# Redesigning a minibinder for a thiamine-binding protein domain from Archaeoglobus fulgidus

The target is a thiamine-binding protein domain-containing protein from Archaeoglobus fulgidus.

Target sequence: MIVEISAVPIGVGESLSSFVARVIEVLKEEGVNYSLGPMGTSFEVENFGRLAEILEKVDRALFEAGSPRNYYVIKIDNRAKGGRMADKVKAVEEKLK

Starting minibinder: GAGEEESEELRIIRQRFVNIYQELLDEGPDPELLDEFEEQLLNDVADSPELRAQVEAIRRRRQ

The predicted pose of the binder on its target:
């Protein structure tokens, strides 16, 4: 499933971009592929359980960085697994060349 | 070069928070949350005339 997250620290004196860097550090540590965008940071995860683990770590990292209050905007695009075999074949074909 | 690319990334991040501020205003959330976010956002973009102008335009809509 594809997730777009905007984590907004509320009541901080530091640069907002420094808190985005902390979110990105968590995503890197969790080994997910992410993309920085104008409405949030996008990444792909297997399921809601994995998303919950990542969100817990993001929230902790922001509080540890000095945020007293975290506001989240989260958008989720979750598809049925019916097309997964086709996507695997395409990825293998590009890799094997 | 590298400076231009760093500027672009910072611009994207700052623009994200300006866009989120606009989205929060449109949803009609808690005025206290908007006041705090607006203040910290103006501080964050203080050195960008372009982004400051956008925030000020959005803030005028709050009235």
């Amino acid at each position: 499933m594809i997730v777009e997250i905007s984590a907004v620290p509320i009541g901080v004196g530091e640069s907002l971009s420094s808190f985005v860097a902390r979110v990105i550090e968590v995503l890197k540590e969790e080994g997910v592929n992410y993309s920085l965008g104008p409405m949030g940071t996008s990444f792909e995860v297997e399921n809601f359980g994995r998303l919950a683990e990542i969100l817990e770590k993001v929230d902790r990292a922001l509080f540890e960085a000095g945020s007293p209050r975290n506001y989240y905007v989260i958008k989720i695009d979750n598809r049925a697994k019916g097309g997964r075999m086709a996507d695997k074949v395409k990825a293998v074909e590009e890799k094997l060349k | 070069g590298a400076g231009e690319e760093e500027s672009e990334e910072l611009r994207i991040i700052r623009q994200r928070f300006v866009n989120i501020y606009q989205e929060l205003l449109d949803e009609g959330p808690d005025p206290e949350l908007l006041d705090e976010f607006e203040e910290q956002l103006l501080n964050d973009v203080a050195d960008s005339p372009e982004l400051r102008a956008q925030v000020e335009a959005i803030r005028r809509r709050r009235q």

Every structure and every binding effect described here was computed; none was measured.

1. The first mutant carried I12V, N19G and L24Y, all in the binder's helix 1. Its predicted affinity was lower than that of the starting design, which stayed the best design so far. Neither model placed these side chains reliably against the target, so there are no contacts to compare. I12V trimmed a greasy side chain slightly, L24Y exchanged a greasy one for a larger aromatic with a polar end, and N19G removed a side chain altogether. Glycine tends to loosen helices, which may have contributed, but the three edits were not separated.

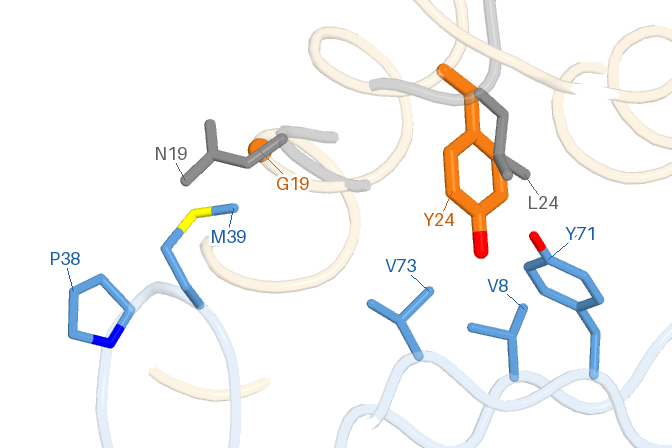
Close-up of L24Y and N19G, with the old side chains in gray, the new ones in orange and target residues V8, P38, M39, Y71 and V73 in blue. Each close-up shows one of several predicted models, with close polar atoms joined by dashes; the text goes by what most predictions agree on, which may be fewer bonds.

2. The next mutant combined R16Q and N19S in helix 1 with E36T in helix 2. Predicted affinity was about the same as the starting design's, so none of the edits was kept. The modelled interface was nonetheless informative. Q16 hydrogen-bonded to the backbone of the target's G37 and G40 and to T41, and lay against G37, P38 and G40. S19 hydrogen-bonded to the backbone of P38 and touched M39, while T36 rested on I10. The starting model gave no dependable contacts for comparison. Small polar side chains plausibly suit this stretch of the target because it offers exposed backbone to bond with, though that did not show up as a predicted gain here.

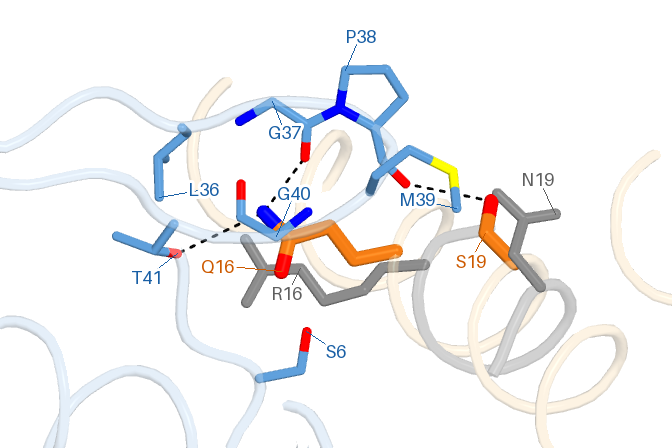
Close-up of R16Q and N19S, with target residues S6, L36, G37, P38, M39, G40 and T41.

3. R16Q returned in the third mutant, this time with P29E in the loop between the helices and D44E in helix 2. Predicted affinity was higher than the starting design's, and all three edits were carried forward. Q16 again hydrogen-bonded to the backbone of G37 and G40. E29 hydrogen-bonded to the target's Y71 and lay against it. E44 hydrogen-bonded to S15 and S17, and to the backbone of L16. Glutamate's charged end probably suits the polar groups around S15 to S17. Since R16Q had also appeared in a mutant that gained nothing, it may not account for the improvement alone, and the shares of the three edits remain unknown.

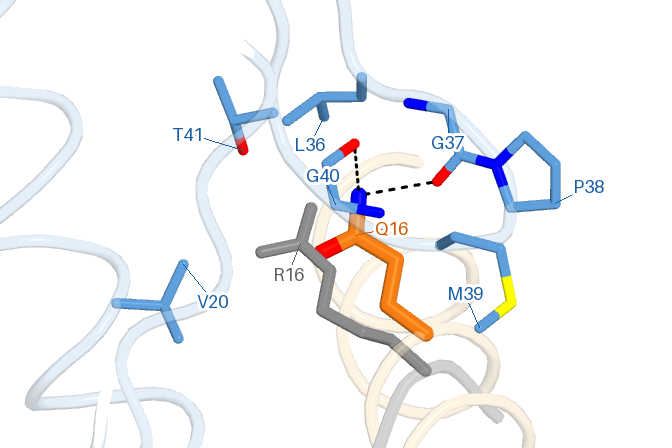
Close-up of R16Q, with target residues V20, L36, G37, P38, M39, G40 and T41.

4. Three helix 1 edits came next: L10G, I13E and E23G. The result was a lower predicted affinity, and the best design so far was unchanged. In that design, L10 made only slight contact with the target's S17, I13 sat against S17 and V20, and E23 touched M39 and formed a salt bridge with K75. The mutant's model held none of these contacts dependably. I13E put a negative charge where a greasy side chain had met V20, a likely cost, although the two glycines may have mattered as well.

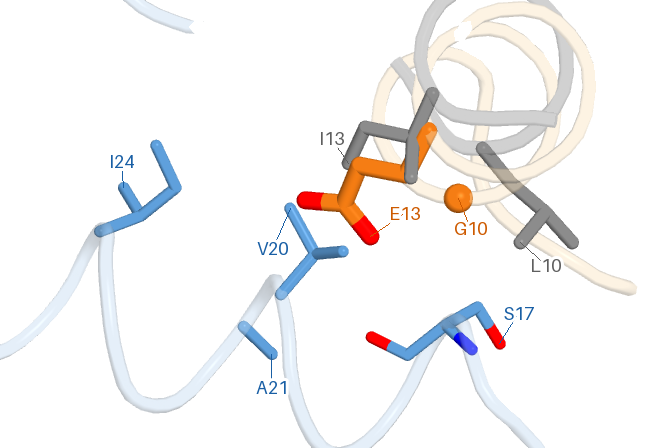
Close-up of I13E and L10G, with target residues S17, V20, A21 and I24.

5. Helix 1 was edited again with N19Q, E23M and L24T. Predicted affinity came out lower, so the three were dropped. N19 had hydrogen-bonded to the backbone of the target's P38 while touching M39; Q19 kept only the M39 contact. M23 gave up the salt bridge with K75 and the contact with M39, meeting V73 instead. T24 still touched Y71, as L24 had, and the binder's F37 gained a contact with I10. Glutamine is one carbon longer than asparagine, and that extra length may have cost the bond at P38. The other two edits could also have contributed.

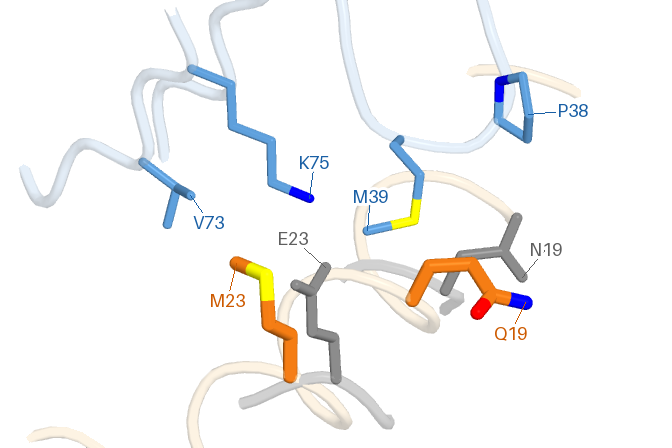
Close-up of E23M and N19Q, with target residues P38, M39, V73 and K75.

6. This mutant brought together L10F and I12V in helix 1 and L33P in helix 2. Its predicted affinity was far lower, and the best design so far stood. Beforehand, I12 had rested on the target's L36, L33 had covered Y71, and L10 had made slight contact with S17. Afterwards, none of the three positions had a dependable placement. Proline is often disruptive within a helix, so L33P is a reasonable suspect, but the mutant does not isolate it.

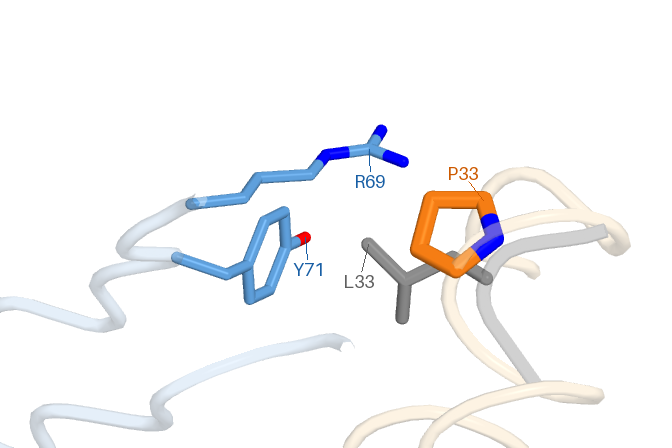
Close-up of L33P, with target residues R69 and Y71.

7. All the edits in the seventh mutant fell in helix 2: F37V, Q40W and E44Y. Predicted affinity was lower, and nothing was carried forward. F37 had been lying against the target's V8. Q40 had hydrogen-bonded to the backbone of P9, G11 and V12 while touching I10 and L16, and E44 had bonded with S15, S17 and the backbone of L16. The new model showed no dependable contacts at any of these positions. Tryptophan is bulky and mostly nonpolar, so it was probably a poor substitute for glutamine beside so much polar backbone.

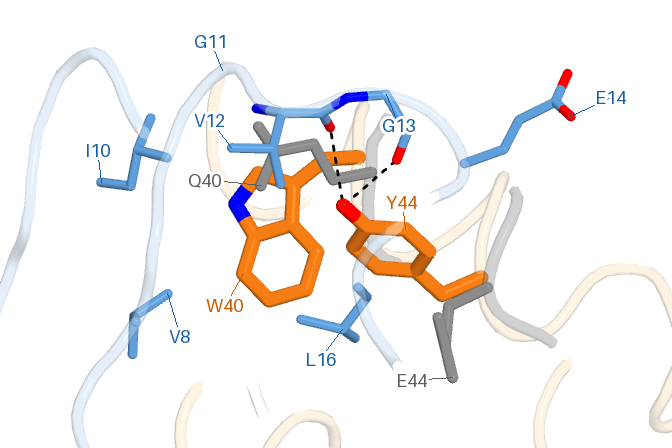
Close-up of Q40W and E44Y, with target residues V8, I10, G11, V12, G13, E14 and L16.

8. I13E was tried again, now alongside N19I in helix 1 and F37W in helix 2. Predicted affinity fell far below that of the best design so far, which was kept. The contacts at stake were I13 against the target's S17 and V20, N19's hydrogen bond to the backbone of P38 and its touch on M39, and F37 against V8. None was dependably present in the mutant's model. Two of the edits reversed polarity, one placing a charge in a greasy spot and the other a greasy side chain at a hydrogen-bonding spot, and either change could plausibly hurt.

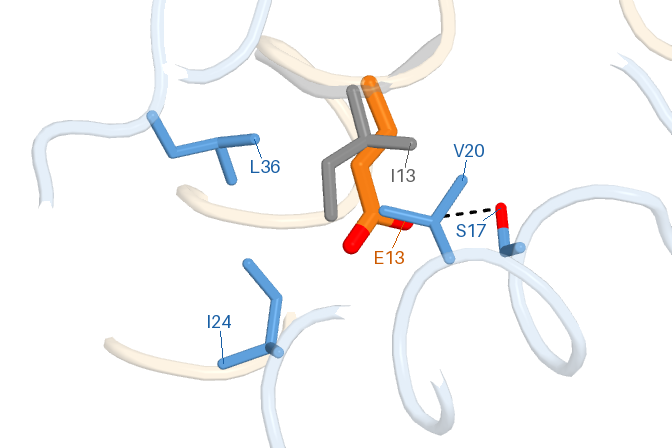
Close-up of I13E, with target residues S17, V20, I24 and L36.

9. The ninth mutant carried I20M in helix 1, E29P in the loop and L33I in helix 2. It had a lower predicted affinity, leaving the best design so far in place. M20 reached more of the target than I20 had, touching S6, V8, Y71 and V73, though it gave up M39. I33 still covered Y71. I12 and I13 gained contacts with G37 and L36, while E23 lost M39. Against those gains, P29 made only slight contact with Y71, where E29 had formed a hydrogen bond. Proline's side chain cannot make that bond, which may explain part of the drop.

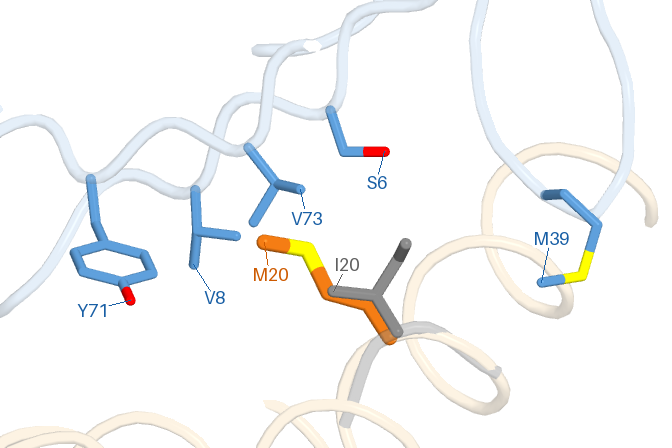
Close-up of I20M, with target residues S6, V8, M39, Y71 and V73.

10. Helix 1 took three more edits: F17L, I20A and E23L. Predicted affinity was higher, and all three joined the best design so far. L17 kept the target's L16 and V20 but lost V8. A20 made only slight contact with S6 and V8, where I20 had rested on S6 and M39. L23 traded the salt bridge with K75 and the contact with M39 for one with V73. Nearby, I12 gained G37 and I13 gained A21 and I24, while Q16 lost its hydrogen bond to the backbone of G40. On balance, the contacts do not clearly explain the improvement, and no single edit can be credited.

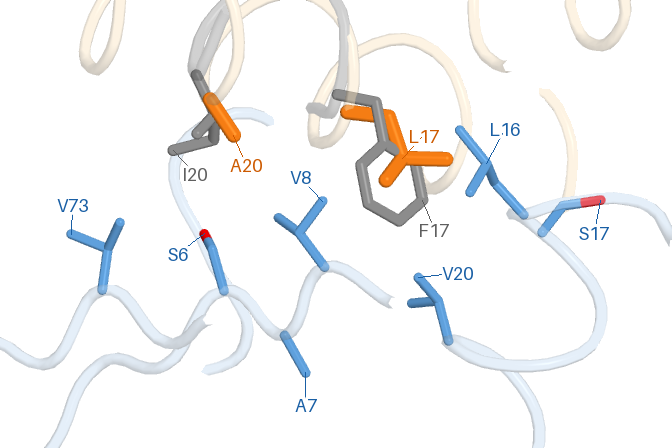
Close-up of F17L and I20A, with target residues S6, A7, V8, L16, S17, V20 and V73.

11. Next came E29Q in the loop, with L33V and E36D in helix 2. Predicted affinity was essentially unchanged, and the edits were not adopted. Q29 hydrogen-bonded to the target's R69 instead of Y71. V33 kept I10 but lost Y71, as might be expected of a shorter side chain. D36 made slight contact with G11 and V12, where E36 had rested on I10. Elsewhere, L17 gained S17, L24 gained V8 and E27 gained Y71, while Q40 lost its bond to the backbone of V12 and L41 lost L16. The gains and losses may simply have balanced.

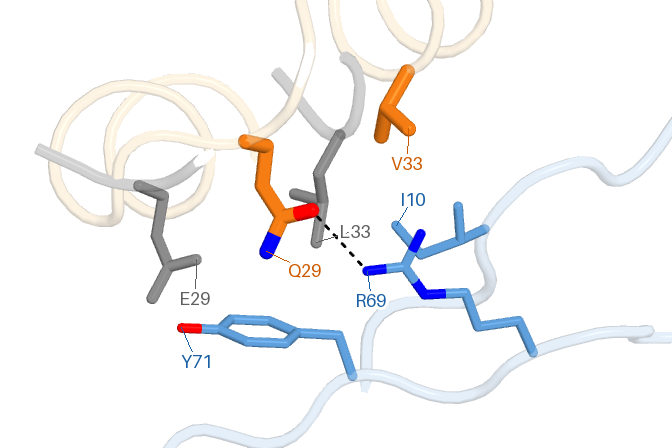
Close-up of L33V and E29Q, with target residues I10, R69 and Y71.

12. The twelfth mutant paired E9K in helix 1 with E29M in the loop and E44A in helix 2. Predicted affinity was lower, and the best design so far carried on without them. K9 still touched the target's L36, just as E9 had. M29 kept its contact with Y71 but not the hydrogen bond. A44 made only slight contact with E14 and L16, where E44 had bonded to S17 and to the backbone of L16 and S17. Q40 gained a bond to the backbone of G13. Alanine's side chain has no polar group, so the lost bonds at position 44 probably counted against this mutant, perhaps along with the one lost at 29.

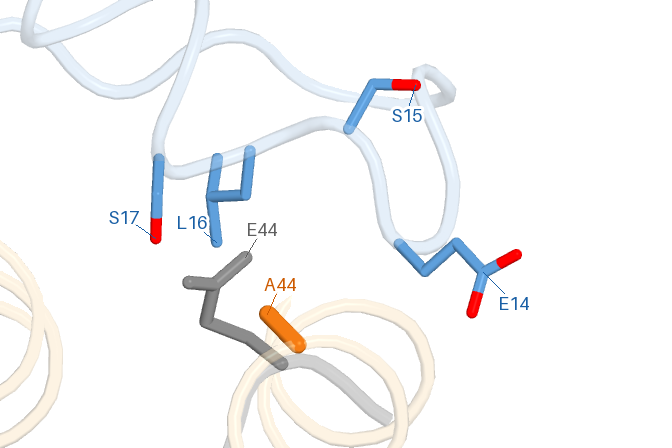
Close-up of E44A, with target residues E14, S15, L16 and S17.

13. Two edits made up this mutant: Q16R in helix 1, which brought back the starting residue, and E29P in the loop. Predicted affinity was far lower, and both were discarded. Q16 had hydrogen-bonded to T41 and to the backbone of the target's G37, with P38 and G40 alongside, while E29 had bonded to Y71. The mutant's model kept neither residue dependably in place. Arginine is longer than glutamine and carries a charge, so it may not fit the space glutamine used. E29P could equally share the blame.

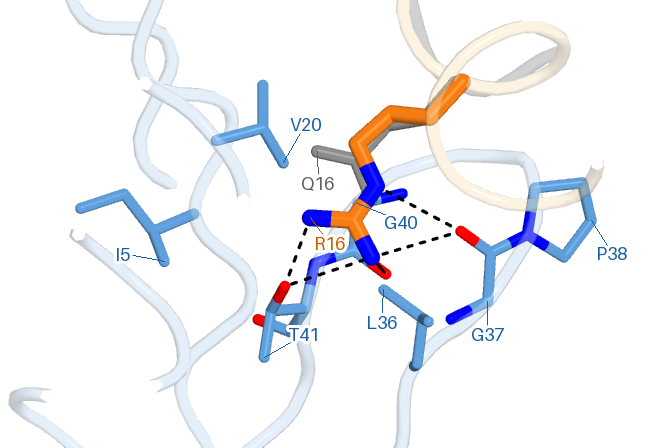
Close-up of Q16R, with target residues I5, V20, L36, G37, P38, G40 and T41.

14. L24A in helix 1 was joined by N43R in helix 2. Predicted affinity was higher, and both edits were carried forward. A24 still touched the target's Y71, despite being much smaller than leucine. N43 had made no steady contact, whereas R43 hydrogen-bonded to the backbone of V12. Q16 gained S6 and L17 gained V8, while I13 lost A21 and F37 lost L16. Arginine's length and polarity plausibly let it reach a part of the target that asparagine did not, though the effect was not separated from that of L24A.

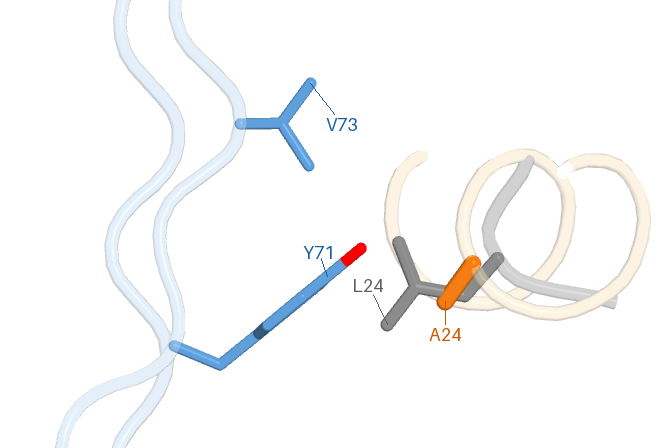
Close-up of L24A, with target residues Y71 and V73.

15. E5A, L25V and E27A all lay in helix 1, at positions without a steady contact on the target. Predicted affinity was higher again, and the three edits became part of the best design so far. The new side chains made no steady contact either. Two negative charges were removed and one greasy side chain was shortened, but the modelled interface offers no explanation for the gain.

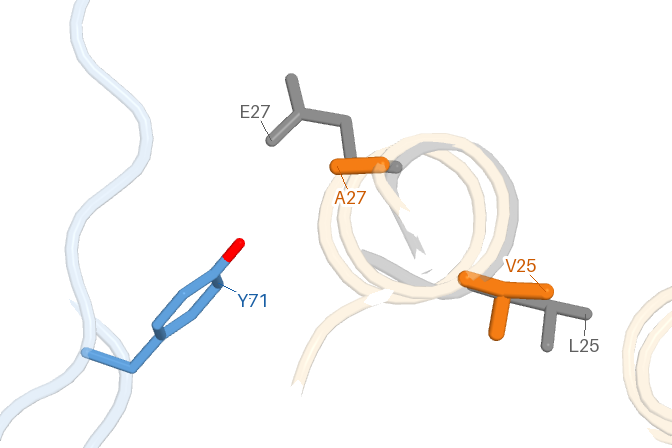
Close-up of E27A and L25V, with target residue Y71.

16. This mutant carried A24L in helix 1, which returned leucine to that position, together with E29A in the loop and E44D in helix 2. Predicted affinity was far lower, so the best design so far kept its own residues. L24 touched the target's Y71, as A24 had. D44 largely preserved the hydrogen bonds around S15, L16 and S17 despite its shorter side chain. A29, however, lost all steady contact with Y71. Smaller losses included L17 from V8, L33 from R69 and E36 from G11, while I13 gained I24 and F37 gained L16. Alanine is too short and nonpolar to replace glutamate's bond, a likely part of the cause, though the size of the drop is not fully explained.

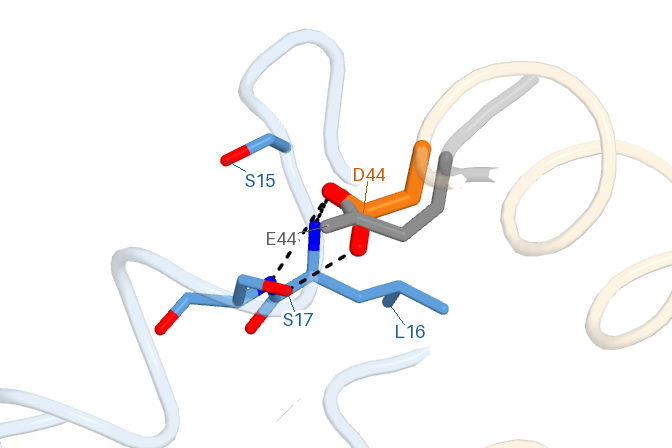
Close-up of E44D, with target residues S15, L16 and S17.

17. L17A in helix 1 was combined with L33F and Q40M in helix 2. The outcome was a lower predicted affinity, and none of the edits was retained. A17 made only slight contact with the target's L16, where L17 had also covered V8 and V20. F33 held the same neighbors as L33: I10, R69 and Y71. M40 still touched I10 and L16 but lost the hydrogen bonds to the backbone of P9, G11 and V12. E36 gained a salt bridge with R69, while L41 lost L16. Methionine is about as long as glutamine but lacks its polar amide, so the missing bonds are one plausible cause, with the smaller side chain at 17 another.

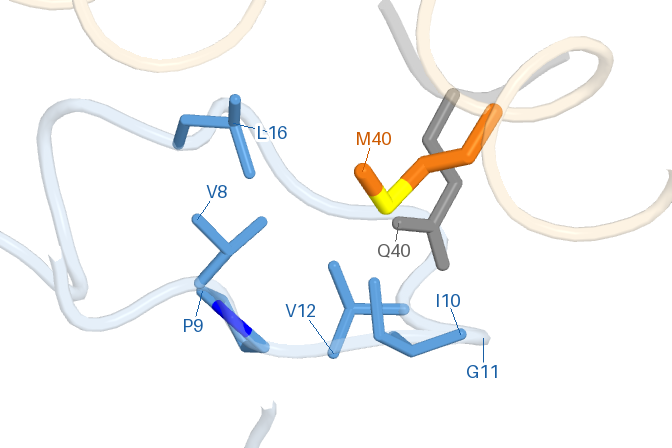
Close-up of Q40M, with target residues V8, P9, I10, G11, V12 and L16.

18. The mutant with E9W and I12V, both in helix 1, had about the same predicted affinity as the best design so far, and the edits were not carried over. W9 spread over the target's A21, I24 and L36, where E9 had touched only L36. V12 kept all of I12's contacts, with L36, G37 and P38. The larger aromatic surface at position 9 therefore brought no predicted benefit in this pairing, and the contacts do not show why.

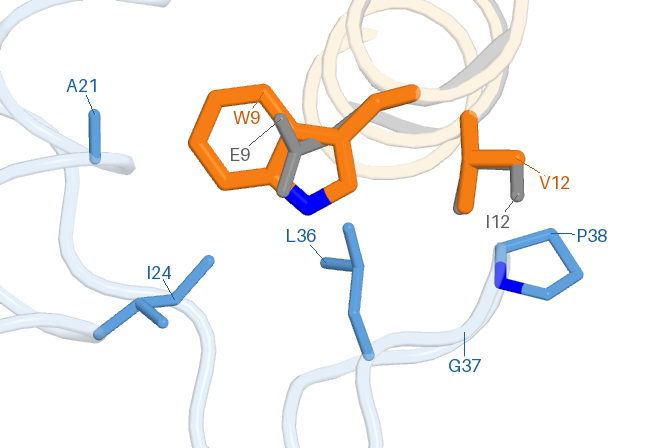
Close-up of I12V and E9W, with target residues A21, I24, L36, G37 and P38.

The best design overall was therefore the one reached with E5A, L25V and E27A. It also carries R16Q, P29E, D44E, F17L, I20A, E23L, L24A and N43R, and its predicted affinity is far higher than the starting design's.

Final design: GAGEAESEELRIIRQQLVNAYQLAVDAGEDPELLDEFEEQLLREVADSPELRAQVEAIRRRRQ

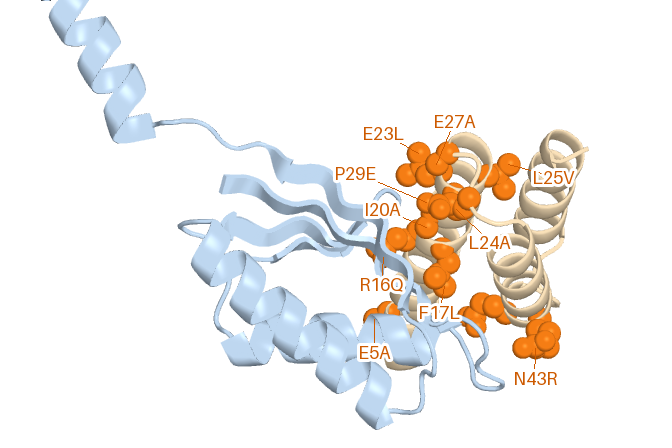
The whole final complex, with the target in pale blue, the binder in pale orange and the side chains that differ from the start shown as orange spheres.

What does this target want from a binder? The predictions favor two helices that mix greasy contacts with well-placed polar ones. On helix 1, I13 and L17 cover the target's L16 and V20. Both mutants with a glutamate at 13 fared worse, as did the one with alanine at 17, though always alongside other edits. Position 12 accepts valine as readily as isoleucine, at least when paired with E9W. On helix 2, L33 and F37 cover I10 and Y71, and F37 also meets V8. Valine was tolerated at 33, while proline there, and valine or tryptophan at 37, came only in mutants that lost ground.

The polar positions deserve equal care. Glutamine at 16 and asparagine at 19 bond to backbone along G37 and P38. Serine at 19 kept its bond in a mutant that held level, whereas glycine, glutamine and isoleucine there all appeared in weaker predictions. Q40 serves the backbone from P9 to V12, and replacing it with tryptophan or methionine coincided with losses. E44 serves S15 to S17, and its replacements also fared worse, though aspartate kept most of the contacts. At 29, glutamate meets Y71 and glutamine was tolerated, while proline, methionine and alanine were not favored in the combinations tried. Arginine at 43 adds a bond to the backbone of V12.

Bigger is not reliably better. Alanine at 20 and 24 was part of improved designs, and tryptophan at 9 added contacts without a predicted gain. The predictions favor keeping the polar side chains that bond to the target, keeping charge out of the greasy patch around V20, and avoiding proline at 29 and 33. Because most edits were tested in groups, these are leads to test one at a time.